Side-chain swaps in a minibinder for RimM

The target is ribosome maturation factor RimM from Betaproteobacteria.

Target sequence: MQPKSVSKEDVTQQRCVILGRVGAAYGIKGWFHLHPFADDPEGWQHVPTWWISPIEPDAEGLAPWRAVVPESLRVHGDGLVVKLTHVDDRNESEALRGYWIGAPRESLPETDSDEYYWADLLGLTVVNAQGDTLGQVDRMIETGANAVLIVLDASGEQPRERLIPFVGDIVRHVDKAAGQILVDWAADW

Starting binder: MTEEEYLSELFFESLRIVKLMHKGEATQEDRDYFLRAVDIVEDDPDFYFLLMILRRRFDVELAREAQ

This is the structural model for those sequences.
């Protein structure tokens, strides 16, 4: 069941940065859990239009996005609970489970140098303290425990993927200006 | 301590152990701990996935020790 506030002219094939993924319904008044794909999601409440898709966006963020209007957002445990305009009961919020939430990059708040969206990490060069280049970030995998960087190393005859857990004990520094991520990870790992 | 906190501690301790193996500083107790951590997390798919990433590095280091 689609939200009542969504019209067909709001459904577009466009590129959005993924903000998170819709979880279970929360309560009976249309709230739902949202798993955020960013460090500090509280500023999202000031973005006037969000976009929702039943289909995972491609690497460029392209999906059949539909416009929705956020009404309220609250931090809840390790994630968020969200209320969208015209999503007003549990059946409606439960029908959105598994949907993707996005926004065009230009509509998002600027981040400080120590903040990032996961989309900002794509394409960054991954290096270790020994000066080895391990590859570039191809994508991120969300898990229930921690995110994992998928780092593509195209330097040999065959591309190879490195799976690097996205945790502070491994990911030491993200330098958006230099386009690099410093990791504690051996080149032959 | 919650179950999630416990499993998280197992992961980070296992990471520390693989780093010690890379430096040639791990003890047999460290290697035994790692293998027990894998067994303990086996029933939690998310931590098991993370531990299996480390397990491949554990195996690399173990093979290097045999040389």
């Amino acid at each position: 069941m689609q939200p009542k506030s969504v019209s067909k002219e709001d459904v577009t094939q466009q590129r959005c940065v993924i903000l998170g993924r819709v979880g279970a319904a929360y309560g009976i008044k249309g709230w739902f859990h949202l798993h955020p794909f960013a460090d500090d999601p509280e500023g999202w409440q000031h973005v006037p239009t969000w976009w929702i898709s039943p289909i995972e966006p491609d690497a460029e963020g392209l999906a059949p996005w539909r416009a929705v209007v956020p009404e309220s957002l609250r931090v809840h445990g390790d994630g968020l609970v969200v209320k969208l305009t015209h999503v007003d009961d549990r059946n409606e919020s439960e029908a959105l489970r598994g949907y993707w939430i996005g926004a065009p990059r230009e509509s998002l708040p600027e981040t400080d140098s120590d903040e990032y969206y996961w989309a900002d990490l794509l394409g960054l060069t991954v290096v270790n303290a020994q000066g080895d280049t391990l590859g570039q970030v191809d994508r991120m995998i969300e898990t229930g425990a921690n995110a994992v960087l998928i780092v593509l190393d195209a330097s040999g005859e065959q591309p190879r993927e490195r799976l690097i857990p996205f945790v502070g004990d491994i990911v030491r520094h993200v330098d958006k200006a230099a386009g690099q991520i410093l990791v504690d990870w051996a080149a032959d790992w | 301590m919650t179950e999630e906190e416990y499993l998280s501690e197992l992961f980070f301790e296992s990471l520390r152990i693989v780093k010690l193996m890379h430096k040639g500083e791990a003890t047999q107790e460290d290697r035994d701990y790692f293998l027990r951590a894998v067994d303990i997390v086996e029933d939690d798919p998310d931590f098991y996935f993370l531990l299996m990433i480390l397990r491949r590095r554990f195996d690399v280091e173990l093979a290097r020790e045999a040389q």

Every structure and effect on binding here is a computed prediction, presumably a sensible estimate, and none has been measured.

Q: Step 1 is L50I. In the starting binder, the first incumbent, L50 on helix 3 rests against target N146. How does its isomer compare?

A: It is inferior by the score, and no reliable binding pose is predicted. Isoleucine branches closer to the backbone, so it may fit this spot poorly despite matching leucine in size.

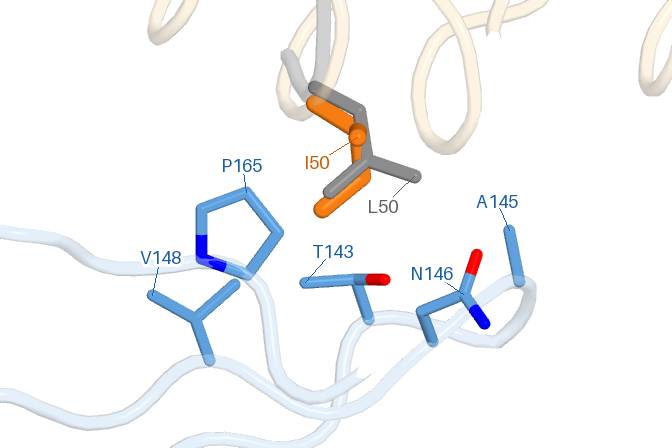
L50I is shown with the old side chain gray, the new one orange, and target T143, A145, N146, V148 and P165 blue. Each close-up shows one of several predicted models, with close polar atoms joined by dashes; some don't hold up in repeat predictions, and the text doesn't count them.

Q: Step 2 is F11Q. Binder F11, on helix 1, lies against target P165 and V167. What does glutamine do here?

A: The variant is inferior by the score, with an uncertain placement on the target. A polar amide probably covers these nonpolar residues less well than an aromatic ring.

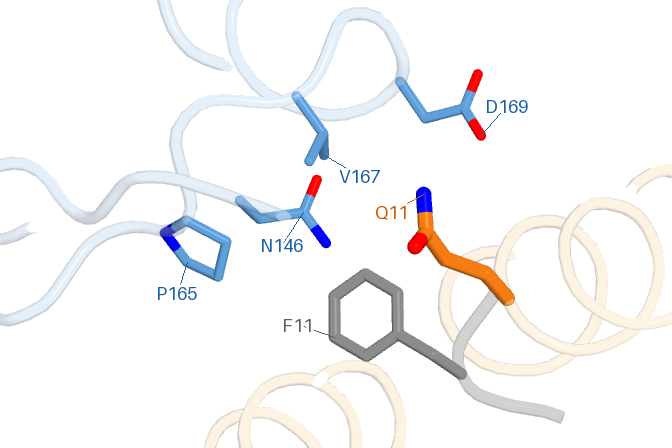
F11Q appears with target N146, P165, V167 and D169.

Q: Step 3 is E61R. Binder E61, on helix 3, hydrogen-bonds to target W189 and sits near target D188, which shares its negative charge. What follows from reversing the charge?

A: By the score, the result is far inferior, and the model cannot place the binder confidently. Arginine might seem a natural partner for D188, but losing the hydrogen bond or adding bulk may matter more.

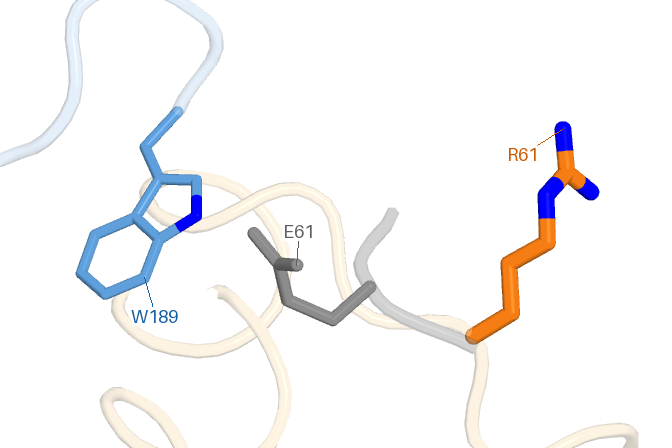
E61R is laid onto the incumbent's pose beside target W189.

Q: Step 4 is R64H. Binder R64, on helix 3, forms a salt bridge with target D188. How does histidine fare?

A: It is far inferior by the score and yields no dependable pose. Shorter and mostly uncharged, histidine probably cannot maintain the bridge.

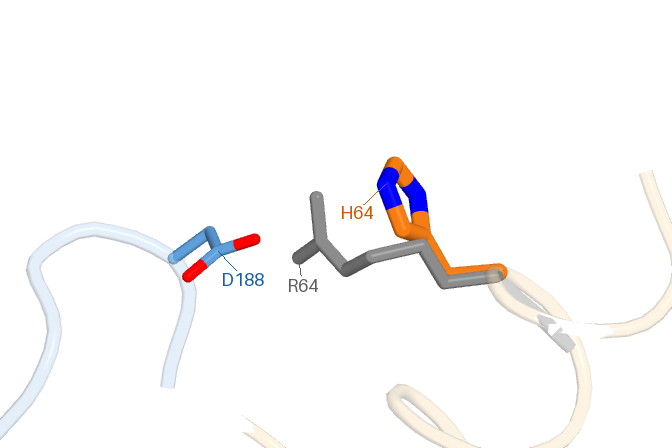
R64H is overlaid on the incumbent's pose near target D188.

Q: Step 5 is L15V. Binder L15, on helix 1, touches target I170. What happens with valine?

A: The swap is inferior by the score, and the modelled complex is uncertain. Valine is still hydrophobic but may be too short to reach I170.

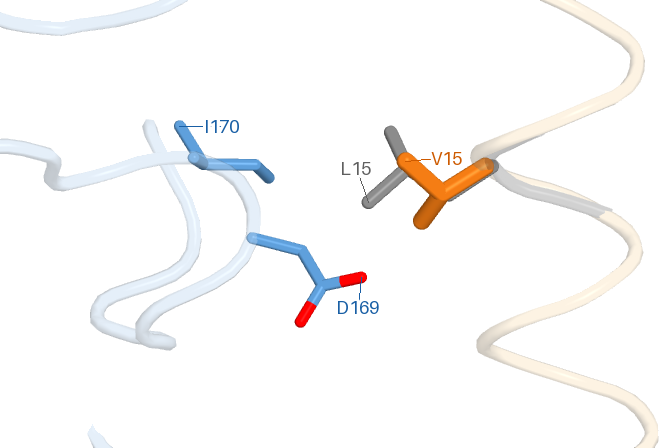
L15V is placed on the incumbent's pose with target D169 and I170.

Q: Step 6 is F47W. Binder F47, on helix 3, sits against A145 in a target loop. What does a larger ring do?

A: This design is superior by the score and becomes the incumbent. W47 keeps the contact with target A145, which binder L50 now touches too. The broader ring may help seat this part of the helix against the loop.

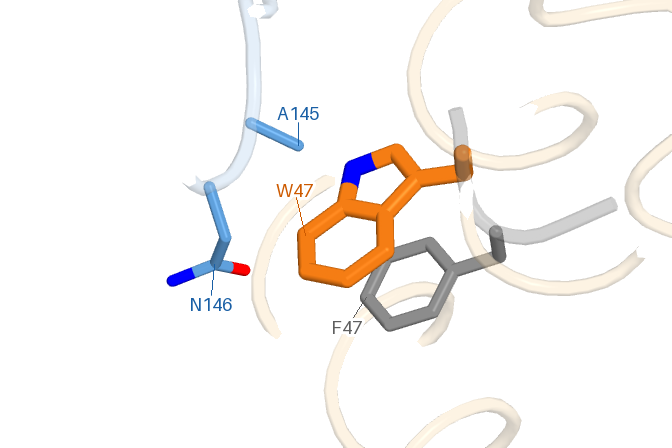
F47W is drawn with target A145 and N146.

Q: Step 7 applies R64H to the design carrying W47. Binder R64 still pairs with target D188. How does the swap fare in this setting?

A: Again it is far inferior by the score, without a trustworthy pose. W47 apparently cannot make up for the likely loss of the salt bridge.

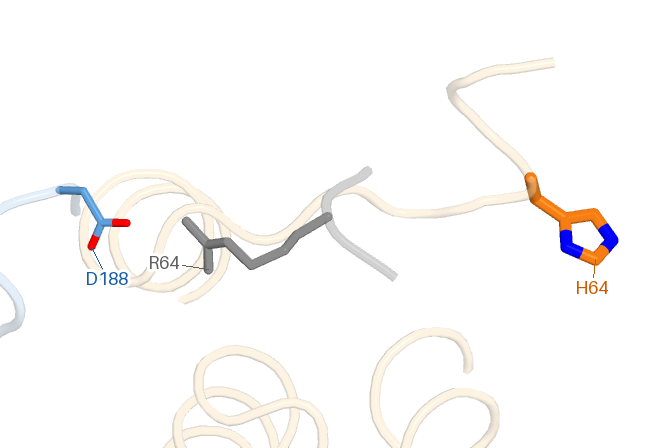
R64H is superimposed on the incumbent's pose beside target D188.

Q: Step 8 is R64Y, putting an aromatic ring with a hydroxyl in place of the binder arginine that bridges to target D188. What is the effect?

A: Tyrosine is far inferior by the score, and its pose is unresolved. It can donate a hydrogen bond but lacks the positive charge that D188 seems to favor.

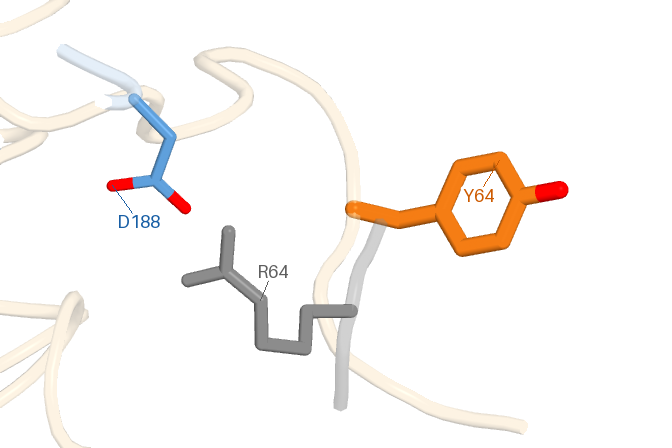
R64Y is laid onto the incumbent's pose near target D188.

Q: Step 9 is H22P. Binder H22, on helix 1, contacts target A186 and W189. How does proline compare?

A: It is inferior by the score. P22 makes no lasting contact with the target. Losing the histidine's packing is a likely cause, and proline, which lacks a backbone NH, may also disturb the helix.

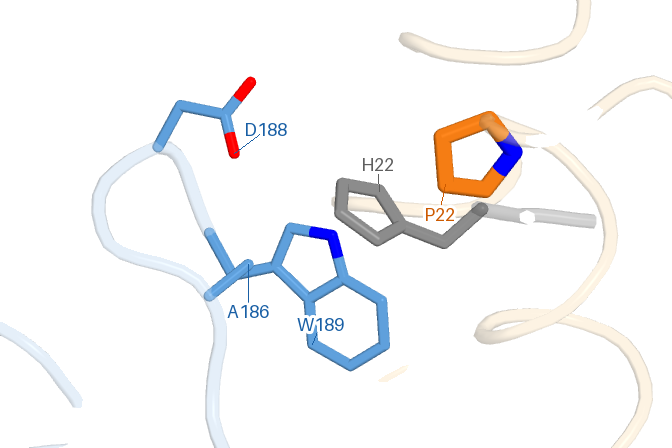
H22P appears with target A186, D188 and W189.

Q: Step 10 is H22L, replacing the same binder histidine beside target A186 and W189. What does leucine bring?

A: The design is far inferior by the score. L22 touches W189 but not A186, and contacts shift elsewhere. Binder F49 reaches target V148, while binder R57 leaves target W185 for a salt bridge and a backbone hydrogen bond with target D188. Binder E61 loses its hydrogen bond to W189, and binder R64 its bridge to D188. These losses plausibly outweigh the gains.

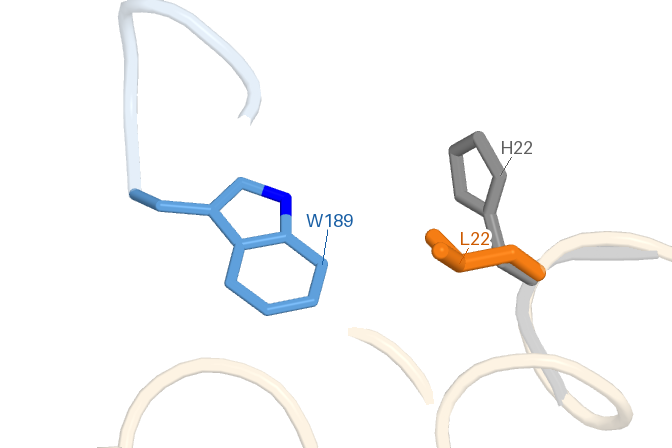
H22L is shown by target W189, with the old binder laid onto the new pose.

Q: Step 11 is V60I. Binder V60, on helix 3, has no consistent contact with the target. What does one more carbon do?

A: The variant is superior by the score, so I60 joins W47 in the incumbent. I60 just grazes target D188. Its extra reach or its greater tendency to form a helix may help, since so faint a contact explains little.

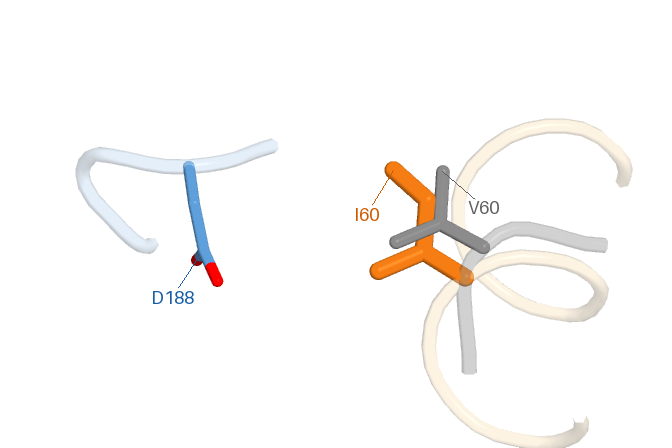
V60I is drawn beside target D188.

Q: Step 12 is R64T. Binder R64 bridges to target D188 in the new incumbent too. How does a small polar residue perform?

A: By the score it is far inferior, and no convincing pose emerges. Like histidine and tyrosine, threonine probably lacks the combination of length and charge needed for the bridge.

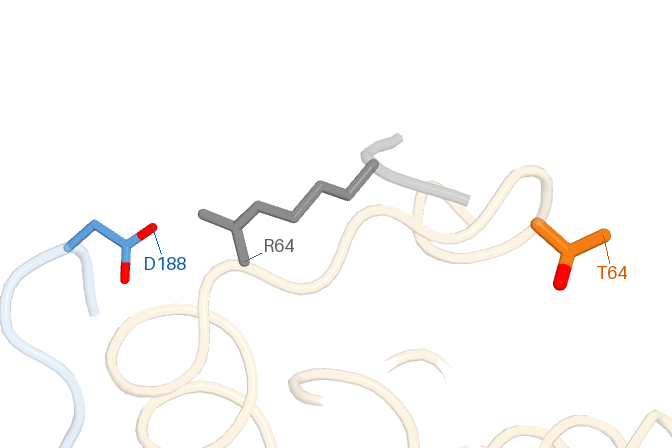
R64T is overlaid on the incumbent's pose with target D188.

Q: Step 13 is R57P. Binder R57, on helix 3, lies against target W185 and W189 and hydrogen-bonds to the backbone of W189. What does proline do here?

A: It is superior by the score and is carried forward with W47 and I60. P57 gives up the hydrogen bond but touches both tryptophans. Binder I60 now packs against target D188, although binder E61 also sits near that like charge. Proline often strains a helix, but here its compact ring may nestle against the tryptophans well enough to compensate.

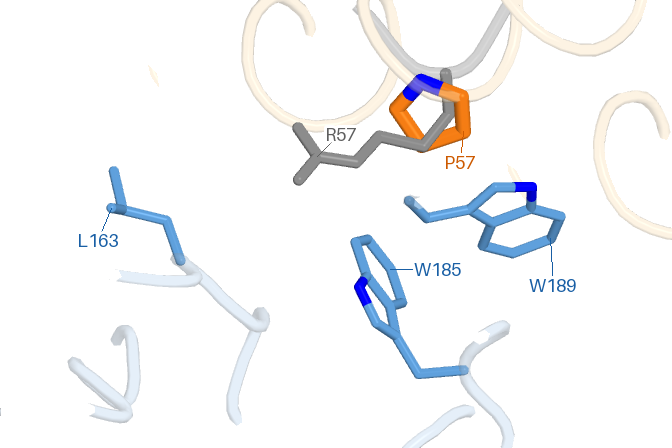
R57P appears with target L163, W185 and W189.

Q: Step 14 is W47L. Binder W47 rests on target A145. How does an aliphatic side chain compare?

A: Leucine is inferior by the score and holds no stable target contact. Elsewhere, binder R56 meets target W189, binder K19 nears the similarly charged target R172, and binder E61 is no longer close to target D188. Leucine probably covers A145 less well than an aromatic ring.

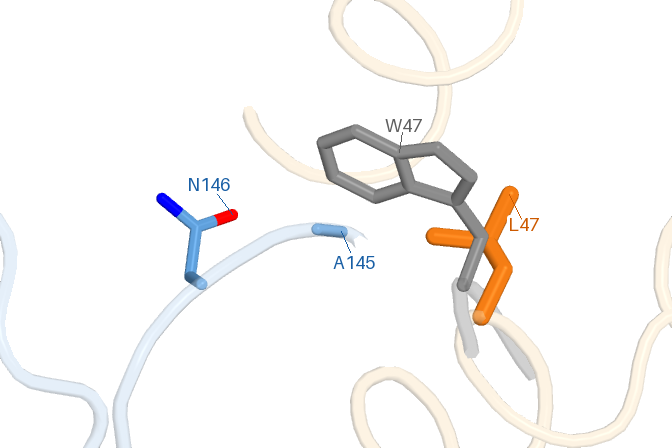
W47L is shown with target A145 and N146.

Q: Step 15 is W47F, restoring the binder's original residue opposite target A145. What happens?

A: The two designs are about level by the score, and the incumbent keeps W47. F47 also contacts A145, so either ring seems to serve with P57 and I60 present. The contacts do not explain why tryptophan's earlier advantage fades.

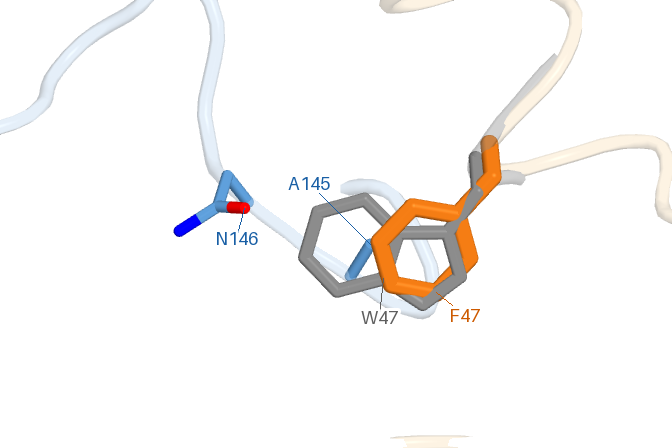
W47F is drawn with target A145 and N146.

Q: Step 16 is Q67R. Binder Q67, in the loop at the chain's end, makes no regular target contact. What does a positive charge do there?

A: The result is essentially unchanged by the score, so Q67 stays. R67 likewise finds no steady partner, which probably explains the tie. Binder K19 approaches target R172 and binder E61 parts from target D188, trading one like-charge pair for another.

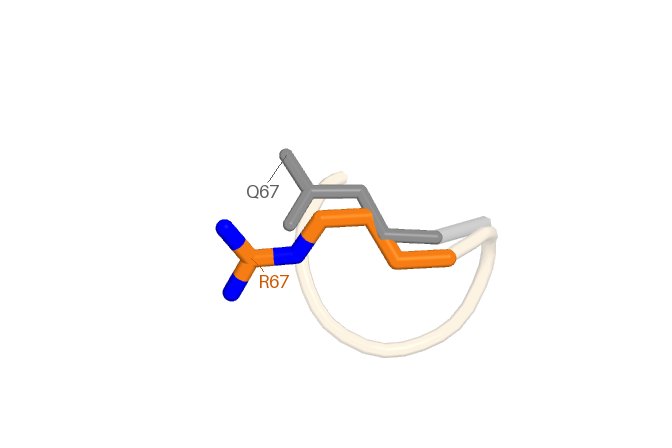
Q67R is shown with no target residue near enough to draw.

The best design carries F47W+R57P+V60I. It is far superior to the start by the score, and its interface is predicted with confidence.

Final binder: MTEEEYLSELFFESLRIVKLMHKGEATQEDRDYFLRAVDIVEDDPDWYFLLMILRRPFDIELAREAQ

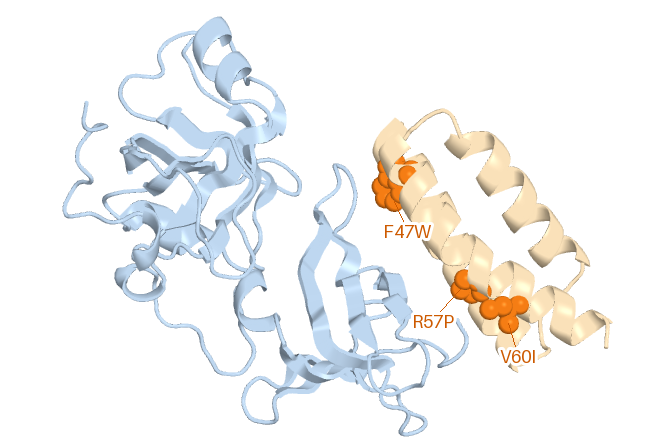
The final complex has the target pale blue, the binder pale orange, and the side chains that differ from the start as orange spheres.

Against this target, the predictions favor nonpolar packing from binder helices 1 and 3, supported by specific polar contacts. On helix 1 they favor aromatic F11 against target P165, the reach of L15 toward target I170, and histidine at 22 beside target W189. On helix 3 they favor an aromatic ring at 47 over target A145, leucine at 50 by the same loop, compact proline at 57 against target W185 and W189, and isoleucine at 60 by target D188. Binder F12, V18, F49, I53 and L54 add modelled packing, and binder K19 and D46 add polar contacts, though no swap tests these positions.

The predictions strongly favor keeping binder E61 for its hydrogen bond to target W189 and binder R64 for its salt bridge to target D188. In the binder, they argue against neutral replacements at 64, arginine at 61, leucine or proline at 22, polar glutamine at 11, beta-branched side chains at 15 and 50, and giving up the ring at 47.